# An antibody Fv against a Roseivivax AraC family regulator

The target is an AraC family transcriptional regulator from Roseivivax, possibly a single domain of it.

Target sequence: MPPSTGVLVVEDEPIIALDMSCELRLAGWGVVGPALSLDHARRLLLNEGFRVALLDVNVGDETSFDFARACRSEGIAVIFMTGYSRAILPEDLADSVLLRKPVQMSELRAALAG

Starting Fv, numbered sequentially along each chain: VH: EVQLQQSGPVLVKPGASVKISCKASGYTSTGDFMHWVRQSNGKSLEWIGRINLDNGVTSYKHNFKDKASLTVDKSSSTAYMELHSLTSEDSAVYYCARKPINYWGQGTTLTVSS VL: QAVVTQESALTTSPGETVTLTCRSSTGAVRAVPYVNWVQEKPDHLFTGLIAGYSERVPGVPARFSGSLIGDKAALTITGAQTEDEAIYFCALISIETTVFGGGTKLTVL

This is the structural model for those sequences.
């Protein structure tokens, strides 16, 4: 069964990444990754198909902002996850969808539907 | 099994345009780009650009932005590269490649001769 | 703009082990998402050998192996065969661009 929408999950906490991936799969989404690092995420962008990137703002020692810009340039929608406010987003990413952690599945489904 | 079949050799005059095709057997739209590469006589390979086979978004090397136009027809599993305003310096063998740049077409020889 | 440097030519004999290298002018090759090795045989026949530093492309003989050695990528052929006579290119594949090395002509005598 081909996925109707592939979602990349980028989250450096393995238990959180696995839990989110399981929840998305149970809801009927295709999951790419999950990627526990931006290095892994960059490899997936070059070799896997997905239409949405669900990104933790901080992944390891770097922000996901440059990766988000790369996704946008490829026509991939970006959803950020953070414990912080929208104010942390750079100006060129300020209109991105943002979910406050801990992410509720109902909020995630609404964001993916939009 | 990924196989790429390119259109046959082309002989044209300077100033012309040509369209080179690359048909994928067993085409899937997920997780892949079609890359385009050329090899001039006795020279290294030059990357021209890539196209996302799912959404058609393109990326080009800077010096090819006005030379090449990449498209994809998902219904026929065929990618195309159109080359514009040809000069003798564009004479080369042109290749398509996937996964990324692991599965290559057989090449299309382009000769631009006055 | 990165310059990717390979040995221009190497000669080996059947049964010998030979190592080809690939380096970038801009730094360590591990800094890019993919470093691939591609073989060109006569009549412009290109075949991918190694993807992502060390992952052998399906169907490629086990005598071909990829690795990182310091800041370089390496292709090692363990027990070279006469049909391995070819030109070998490395490719540094990033989100922004792809840069190929100049190719190494391997002669097997």

Every structure and outcome here comes from computation, not from measurement.

## The CDR loops around target E74

Trial 1 makes the substitution VH R50Y. In the starting design, this CDR-H2 arginine forms a salt bridge with target E74. The variant is expected to be a much weaker binder, and it has no reliable pose from which to read new contacts. Tyrosine can donate a hydrogen bond but carries no charge, so the likely cost is the lost ion pair. The starting design remains the parent, meaning the best design so far, on which the next trial builds.

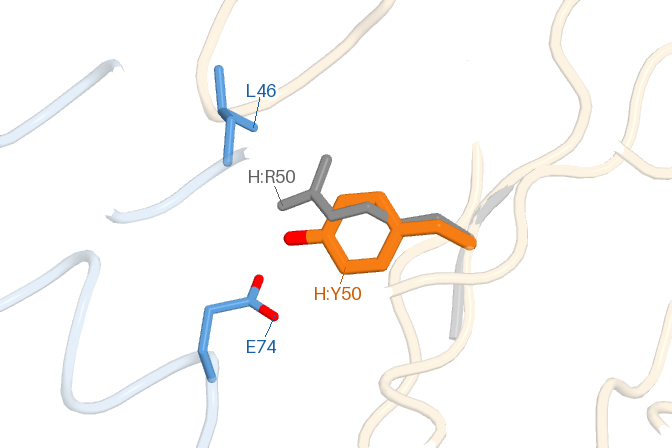
VH R50Y overlaid on the parent's pose near target L46 and E74, with the old side chain gray, the new one orange and the target's residues blue. Here and below, any dashes link polar atoms that lie close in one sampled model; the discussion ignores those that don't recur across predictions.

Trial 2 tries VH R50F, replacing the same partner of target E74. This is predicted to diminish binding sharply, and arginine stays. Again the complex cannot be placed with confidence. Phenylalanine offers a carboxylate neither charge nor a hydrogen-bond donor, and the two results together suggest that an aromatic ring is a poor stand-in for the long, positive side chain.

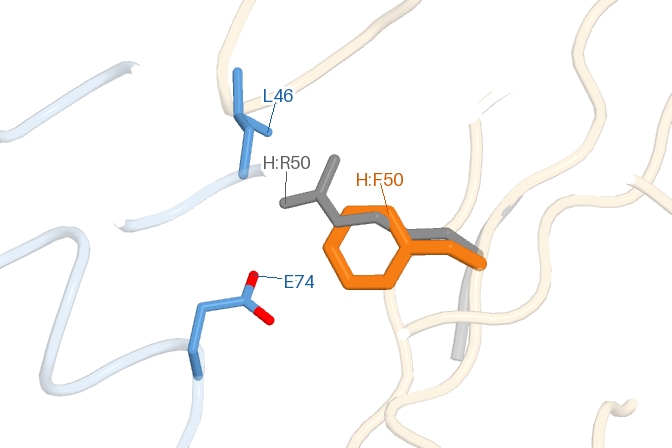
VH R50F overlaid on the parent's pose, with target L46 and E74.

Trial 3 combines VH G31K, VH V57R, VL I93Y and VL I95Y. In CDR-H1, VH G31 makes a backbone-to-backbone hydrogen bond with target E48, while VH V57 in CDR-H2 rests against target E74. In CDR-L3, VL I93 grazes target L46, and VL I95 lies against target R42, L45, L46 and A70. The variant is predicted to bind far more weakly and is dropped. No dependable pose emerges. Every new side chain is larger than the old one, so crowding is plausible, but no single substitution can be blamed.

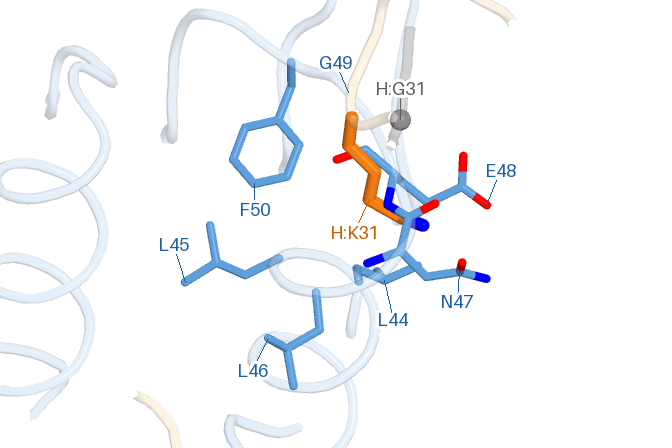
VH G31K overlaid on the parent's pose, beside target residues L44 through F50.

## The target's loop from E48 to R51 and the neighboring helix

Trial 4 makes VH D54E, lengthening a CDR-H2 aspartate that forms a salt bridge with target R51. The substitution is predicted to boost binding, and the variant becomes the parent. Yet VH E54 has no persistent contact with the target, and VL Y34 loses its hydrogen bond to target N47. The contacts do not explain the gain, though they do suggest that this salt bridge is dispensable.

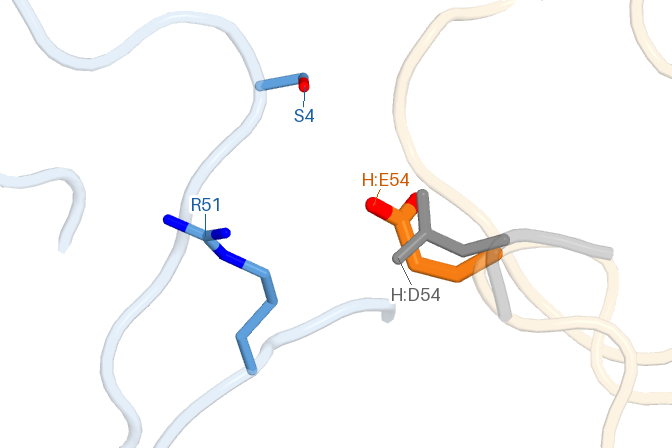
VH D54E, shown with target S4 and R51.

Trial 5 pairs VH F33V with VL Y53Q. The CDR-H1 phenylalanine lies against target L46 and E74, whereas the CDR-L2 tyrosine makes no lasting contact. A much weaker binder is expected, so the parent is kept. The pose is too uncertain to interpret. Valine probably cannot fill the space the ring occupied, making VH F33V the natural suspect, although an indirect effect of VL Y53Q cannot be excluded.

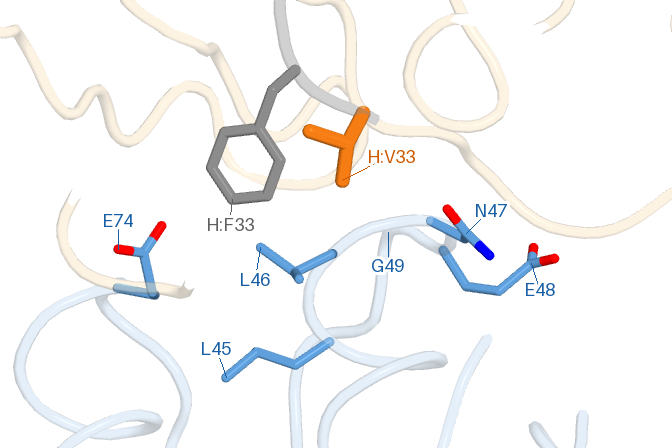
VH F33V, shown with target L45 through G49 and E74.

Trial 6 introduces VH S29R, VH R50K, VL Y34F and VL G52I. VH S29 only brushes target S4, VH R50 pairs with target E74, and VL G52 has no regular partner on the target. VL Y34, in CDR-L1, contacts target R43, L46 and N47 and hydrogen-bonds to the backbone of R43. Together the substitutions are predicted to diminish binding greatly, and none is kept. There is no trustworthy pose to inspect. Lysine retains arginine's charge with less reach, and phenylalanine lacks tyrosine's hydroxyl, but either change is confounded by the rest.

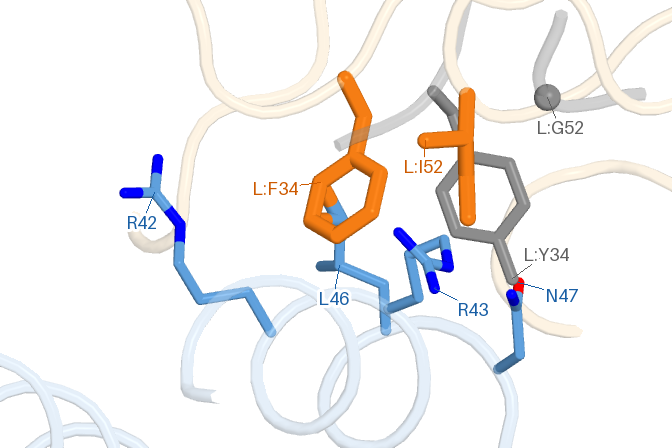
VL Y34F and VL G52I, shown with target R42, R43, L46 and N47.

Trial 7 makes VH G31P and VH V57A. In the current parent, the backbone of VH G31 hydrogen-bonds to that of target G49, and VH V57 still leans on target E74. This variant is predicted to bind much more weakly and is set aside. Its placement on the target is unresolved. Proline has no backbone NH and restricts the loop's shape, which could disrupt a main-chain pairing, but the shorter alanine may also contribute.

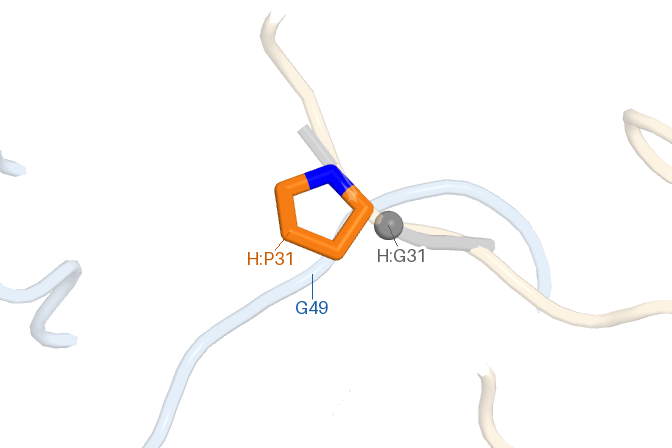
VH G31P, shown with target G49.

Trial 8 combines VH E54V with VH K99G. The glutamate has no stable target contact, and the CDR-H3 lysine just reaches target N47. The result is expected to be a stronger binder and takes over as the parent. VH V54 now nestles against target G49 and R51, with a backbone hydrogen bond to R51. VH G99 remains marginal to target N47, and VH F33 loses its contact with target E74. Arginine has a long aliphatic stem, so a nonpolar neighbor can suit it. That may explain the gain, although the two substitutions are not tested separately.

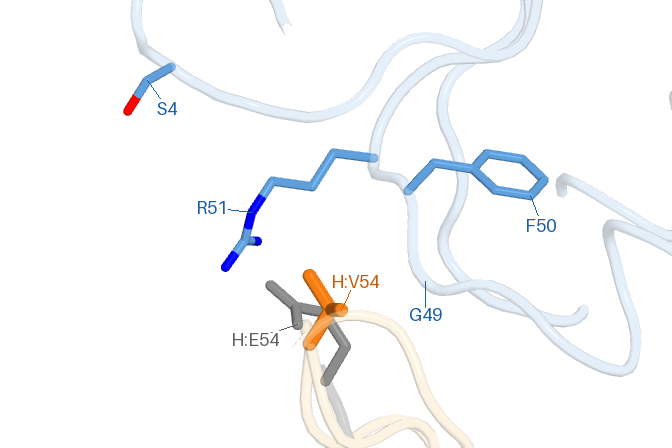
VH E54V, shown with target S4, G49, F50 and R51.

## The target's surface from L45 to G75

Trial 9 makes VH N55D in CDR-H2, where the asparagine hydrogen-bonds to the backbone of target E74. Binding is predicted to diminish steeply, and the parent stands. The variant yields no convincing pose. Aspartate has almost the same shape as asparagine, but it swaps a hydrogen-bond donor for a negative charge. That is probably a poor match for a backbone carbonyl with a glutamate alongside.

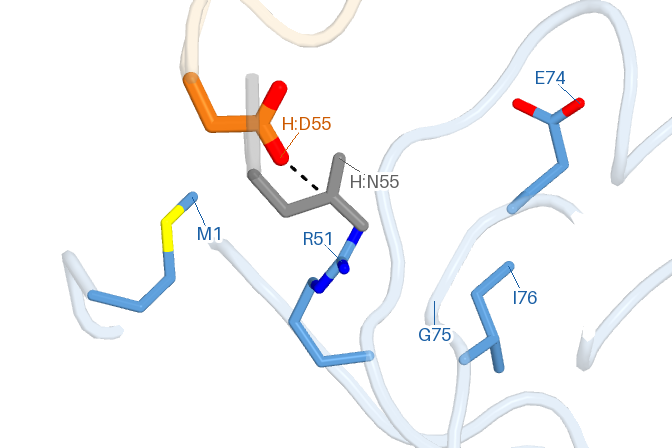
VH N55D, shown with target R51, E74, G75 and I76.

Trial 10 tests VL I95Y alone. In this parent, the isoleucine sits against target L45, L46 and A70. The variant is predicted to bind more weakly, so isoleucine is retained. The tyrosine contacts target L45, A70 and E74, hydrogen-bonding to E74 and to the backbone of A70, and VH F33 regains target E74. However, VL position 95 no longer packs against target L46. The new hydrogen bonds, which must compete with water, apparently do not repay the loss of a snug hydrophobic fit.

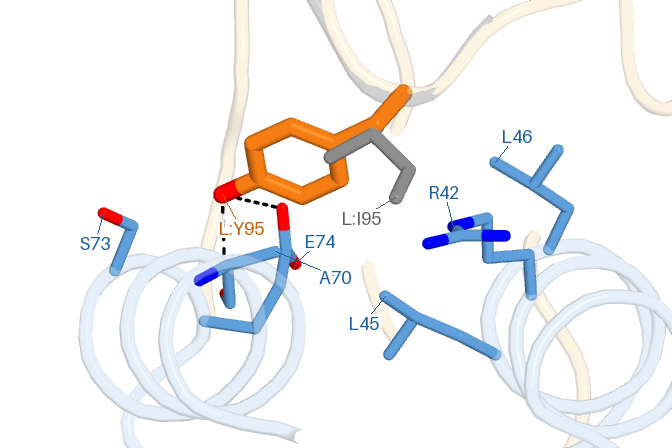
VL I95Y, shown with target R42, L45, L46, A70, S73 and E74.

Trial 11 makes VH P100Q, replacing a CDR-H3 proline that rests on target N47. The variant is expected to be a weaker binder and is not carried forward. The glutamine lies against target L46 and hydrogen-bonds to its backbone, while VH F33 picks up a contact with target N47. These contacts alone do not account for the decline. One possibility is that proline holds this short loop in a useful shape.

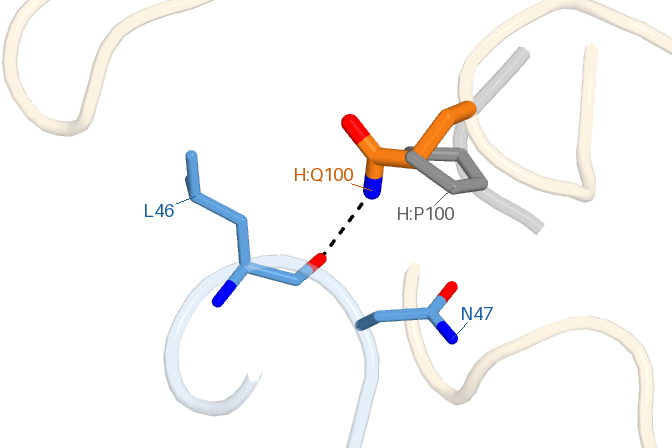
VH P100Q, shown with target L46 and N47.

Trial 12 makes VH N55T, returning to the asparagine that bonds to the backbone of target E74. Threonine is predicted to boost binding, and this variant is the new parent. It keeps the backbone hydrogen bond and adds packing against target E74 and G75. Nearby, VH F33 again contacts target E74, and VH N52 gains a hydrogen bond to it. Unlike aspartate, threonine is a neutral donor, and its methyl group probably improves the fit over asparagine.

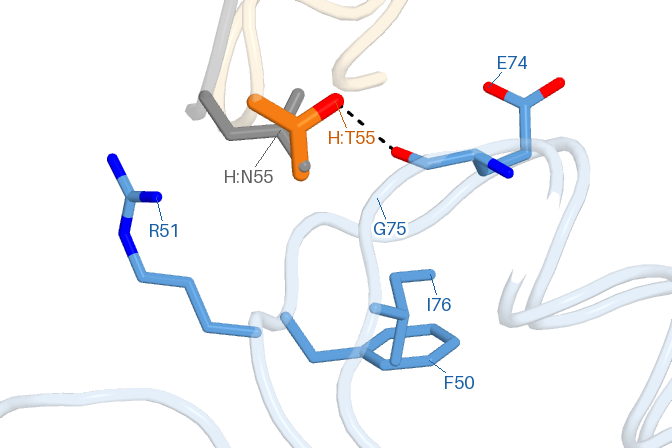
VH N55T, shown with target F50, R51, E74, G75 and I76.

Trial 13 makes VH F33Y, adding a hydroxyl to the ring that contacts target L46 and E74. Predicted binding is essentially unchanged, and the parent keeps phenylalanine. The tyrosine preserves both contacts and adds hydrogen bonds to target E74 and the backbone of target L45. The ring seems to do the useful work, with the new bonds perhaps only offsetting the cost of removing water from the hydroxyl.

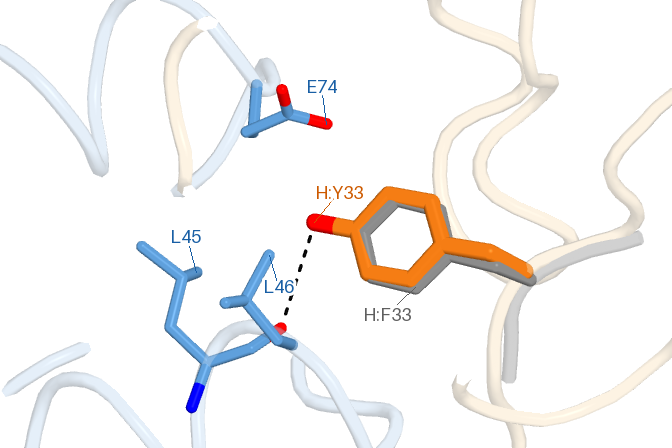
VH F33Y, shown with target L45, L46 and E74.

Trial 14 tries VH P100D at the proline beside target N47. The variant is predicted to bind far more weakly and is discarded. No credible pose is available. As with glutamine, the loop loses proline's constraint, and placing a charge near the hydrophobic target L46 may explain why aspartate costs more.

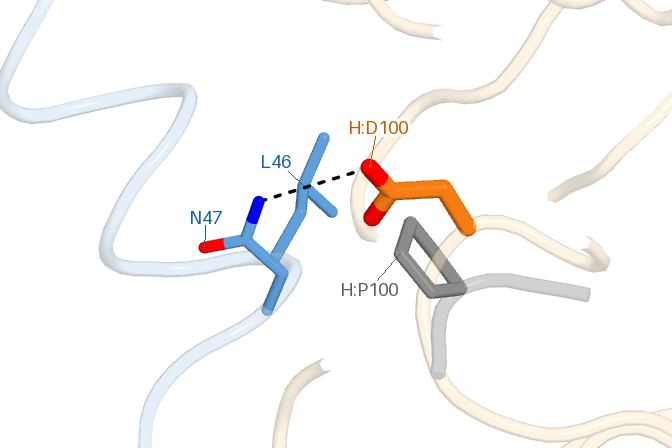
VH P100D, shown with target L46 and N47.

Trial 15 combines VH V54F, VH V57G, VL A31K and VL Y34I. VH V54 contacts target G49 and R51, with a backbone hydrogen bond to R51, and VH V57 contacts target E74. VL A31 has no consistent contact, while VL Y34 lies against target R43, L46 and N47 and bonds to the R43 backbone. The combination is expected to be a stronger binder, and all four substitutions are kept.

VH F54 now packs against target R51, and VL I34 against target L46. VH G57 skims target S73 and E74, and VL K31 stays clear of the target. Elsewhere, VH D32 gains a salt bridge with target R51 and a hydrogen bond to the backbone of target F50, and VH F33 reaches target L45. The framework residue VH K74 no longer sits close to the like-charged target R51. On the other side of the ledger, VH N52 loses its hydrogen bond to target E74, and VH T55 its packing there. Better surroundings for target R51 may drive the gain, but no substitution can be credited alone.

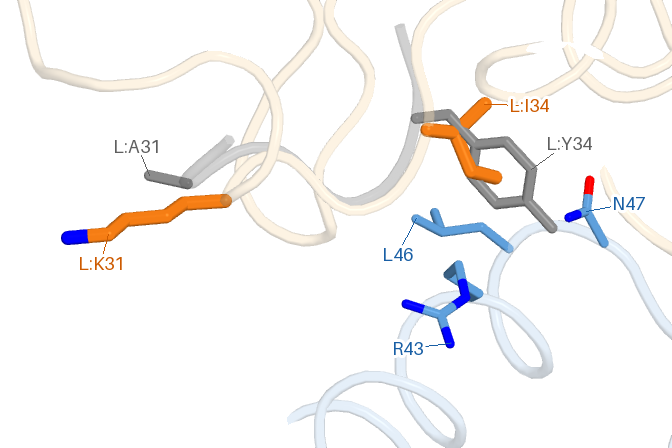
VL Y34I and VL A31K, shown with target R43, L46 and N47.

## The interface as a whole

The design from trial 15 is the best overall. Relative to the start, it carries VH D54F, N55T, V57G and K99G, with VL A31K and Y34I. It is predicted to bind much more tightly than the starting design, although confidence in its modelled interface is only moderate.

Final sequence: VH: EVQLQQSGPVLVKPGASVKISCKASGYTSTGDFMHWVRQSNGKSLEWIGRINLFTGGTSYKHNFKDKASLTVDKSSSTAYMELHSLTSEDSAVYYCARGPINYWGQGTTLTVSS VL: QAVVTQESALTTSPGETVTLTCRSSTGAVRKVPIVNWVQEKPDHLFTGLIAGYSERVPGVPARFSGSLIGDKAALTITGAQTEDEAIYFCALISIETTVFGGGTKLTVL

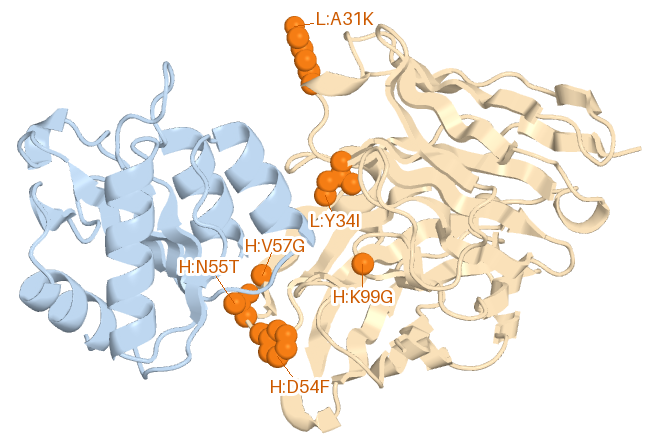
The whole final complex, with the target pale blue, the binder pale orange and the side chains that differ from the start as orange spheres.

The predictions favor a hydrophobic cluster around target L46, built from VH F33 and VL P33, I34, I93 and I95. VH position 33 accepts either phenylalanine or tyrosine. At VL position 95, which also reaches target R42, L45, F67 and A70, isoleucine is preferred to tyrosine.

At target E74, the predictions favor arginine at VH position 50 for the salt bridge and a small neutral donor, threonine, at VH position 55 for the backbone. Target R51 appears well served by a nonpolar side chain at VH position 54, with VH D32 supplying the countercharge. VH G31, whose backbone ends up paired with that of target N47, is sensible to keep, though it is never changed alone.

The predictions argue against aromatic rings at VH position 50, aspartate at VH position 55, and glutamine or aspartate in place of VH P100. They also caution against giving up hydrophobic fit at target L46 for extra hydrogen bonds.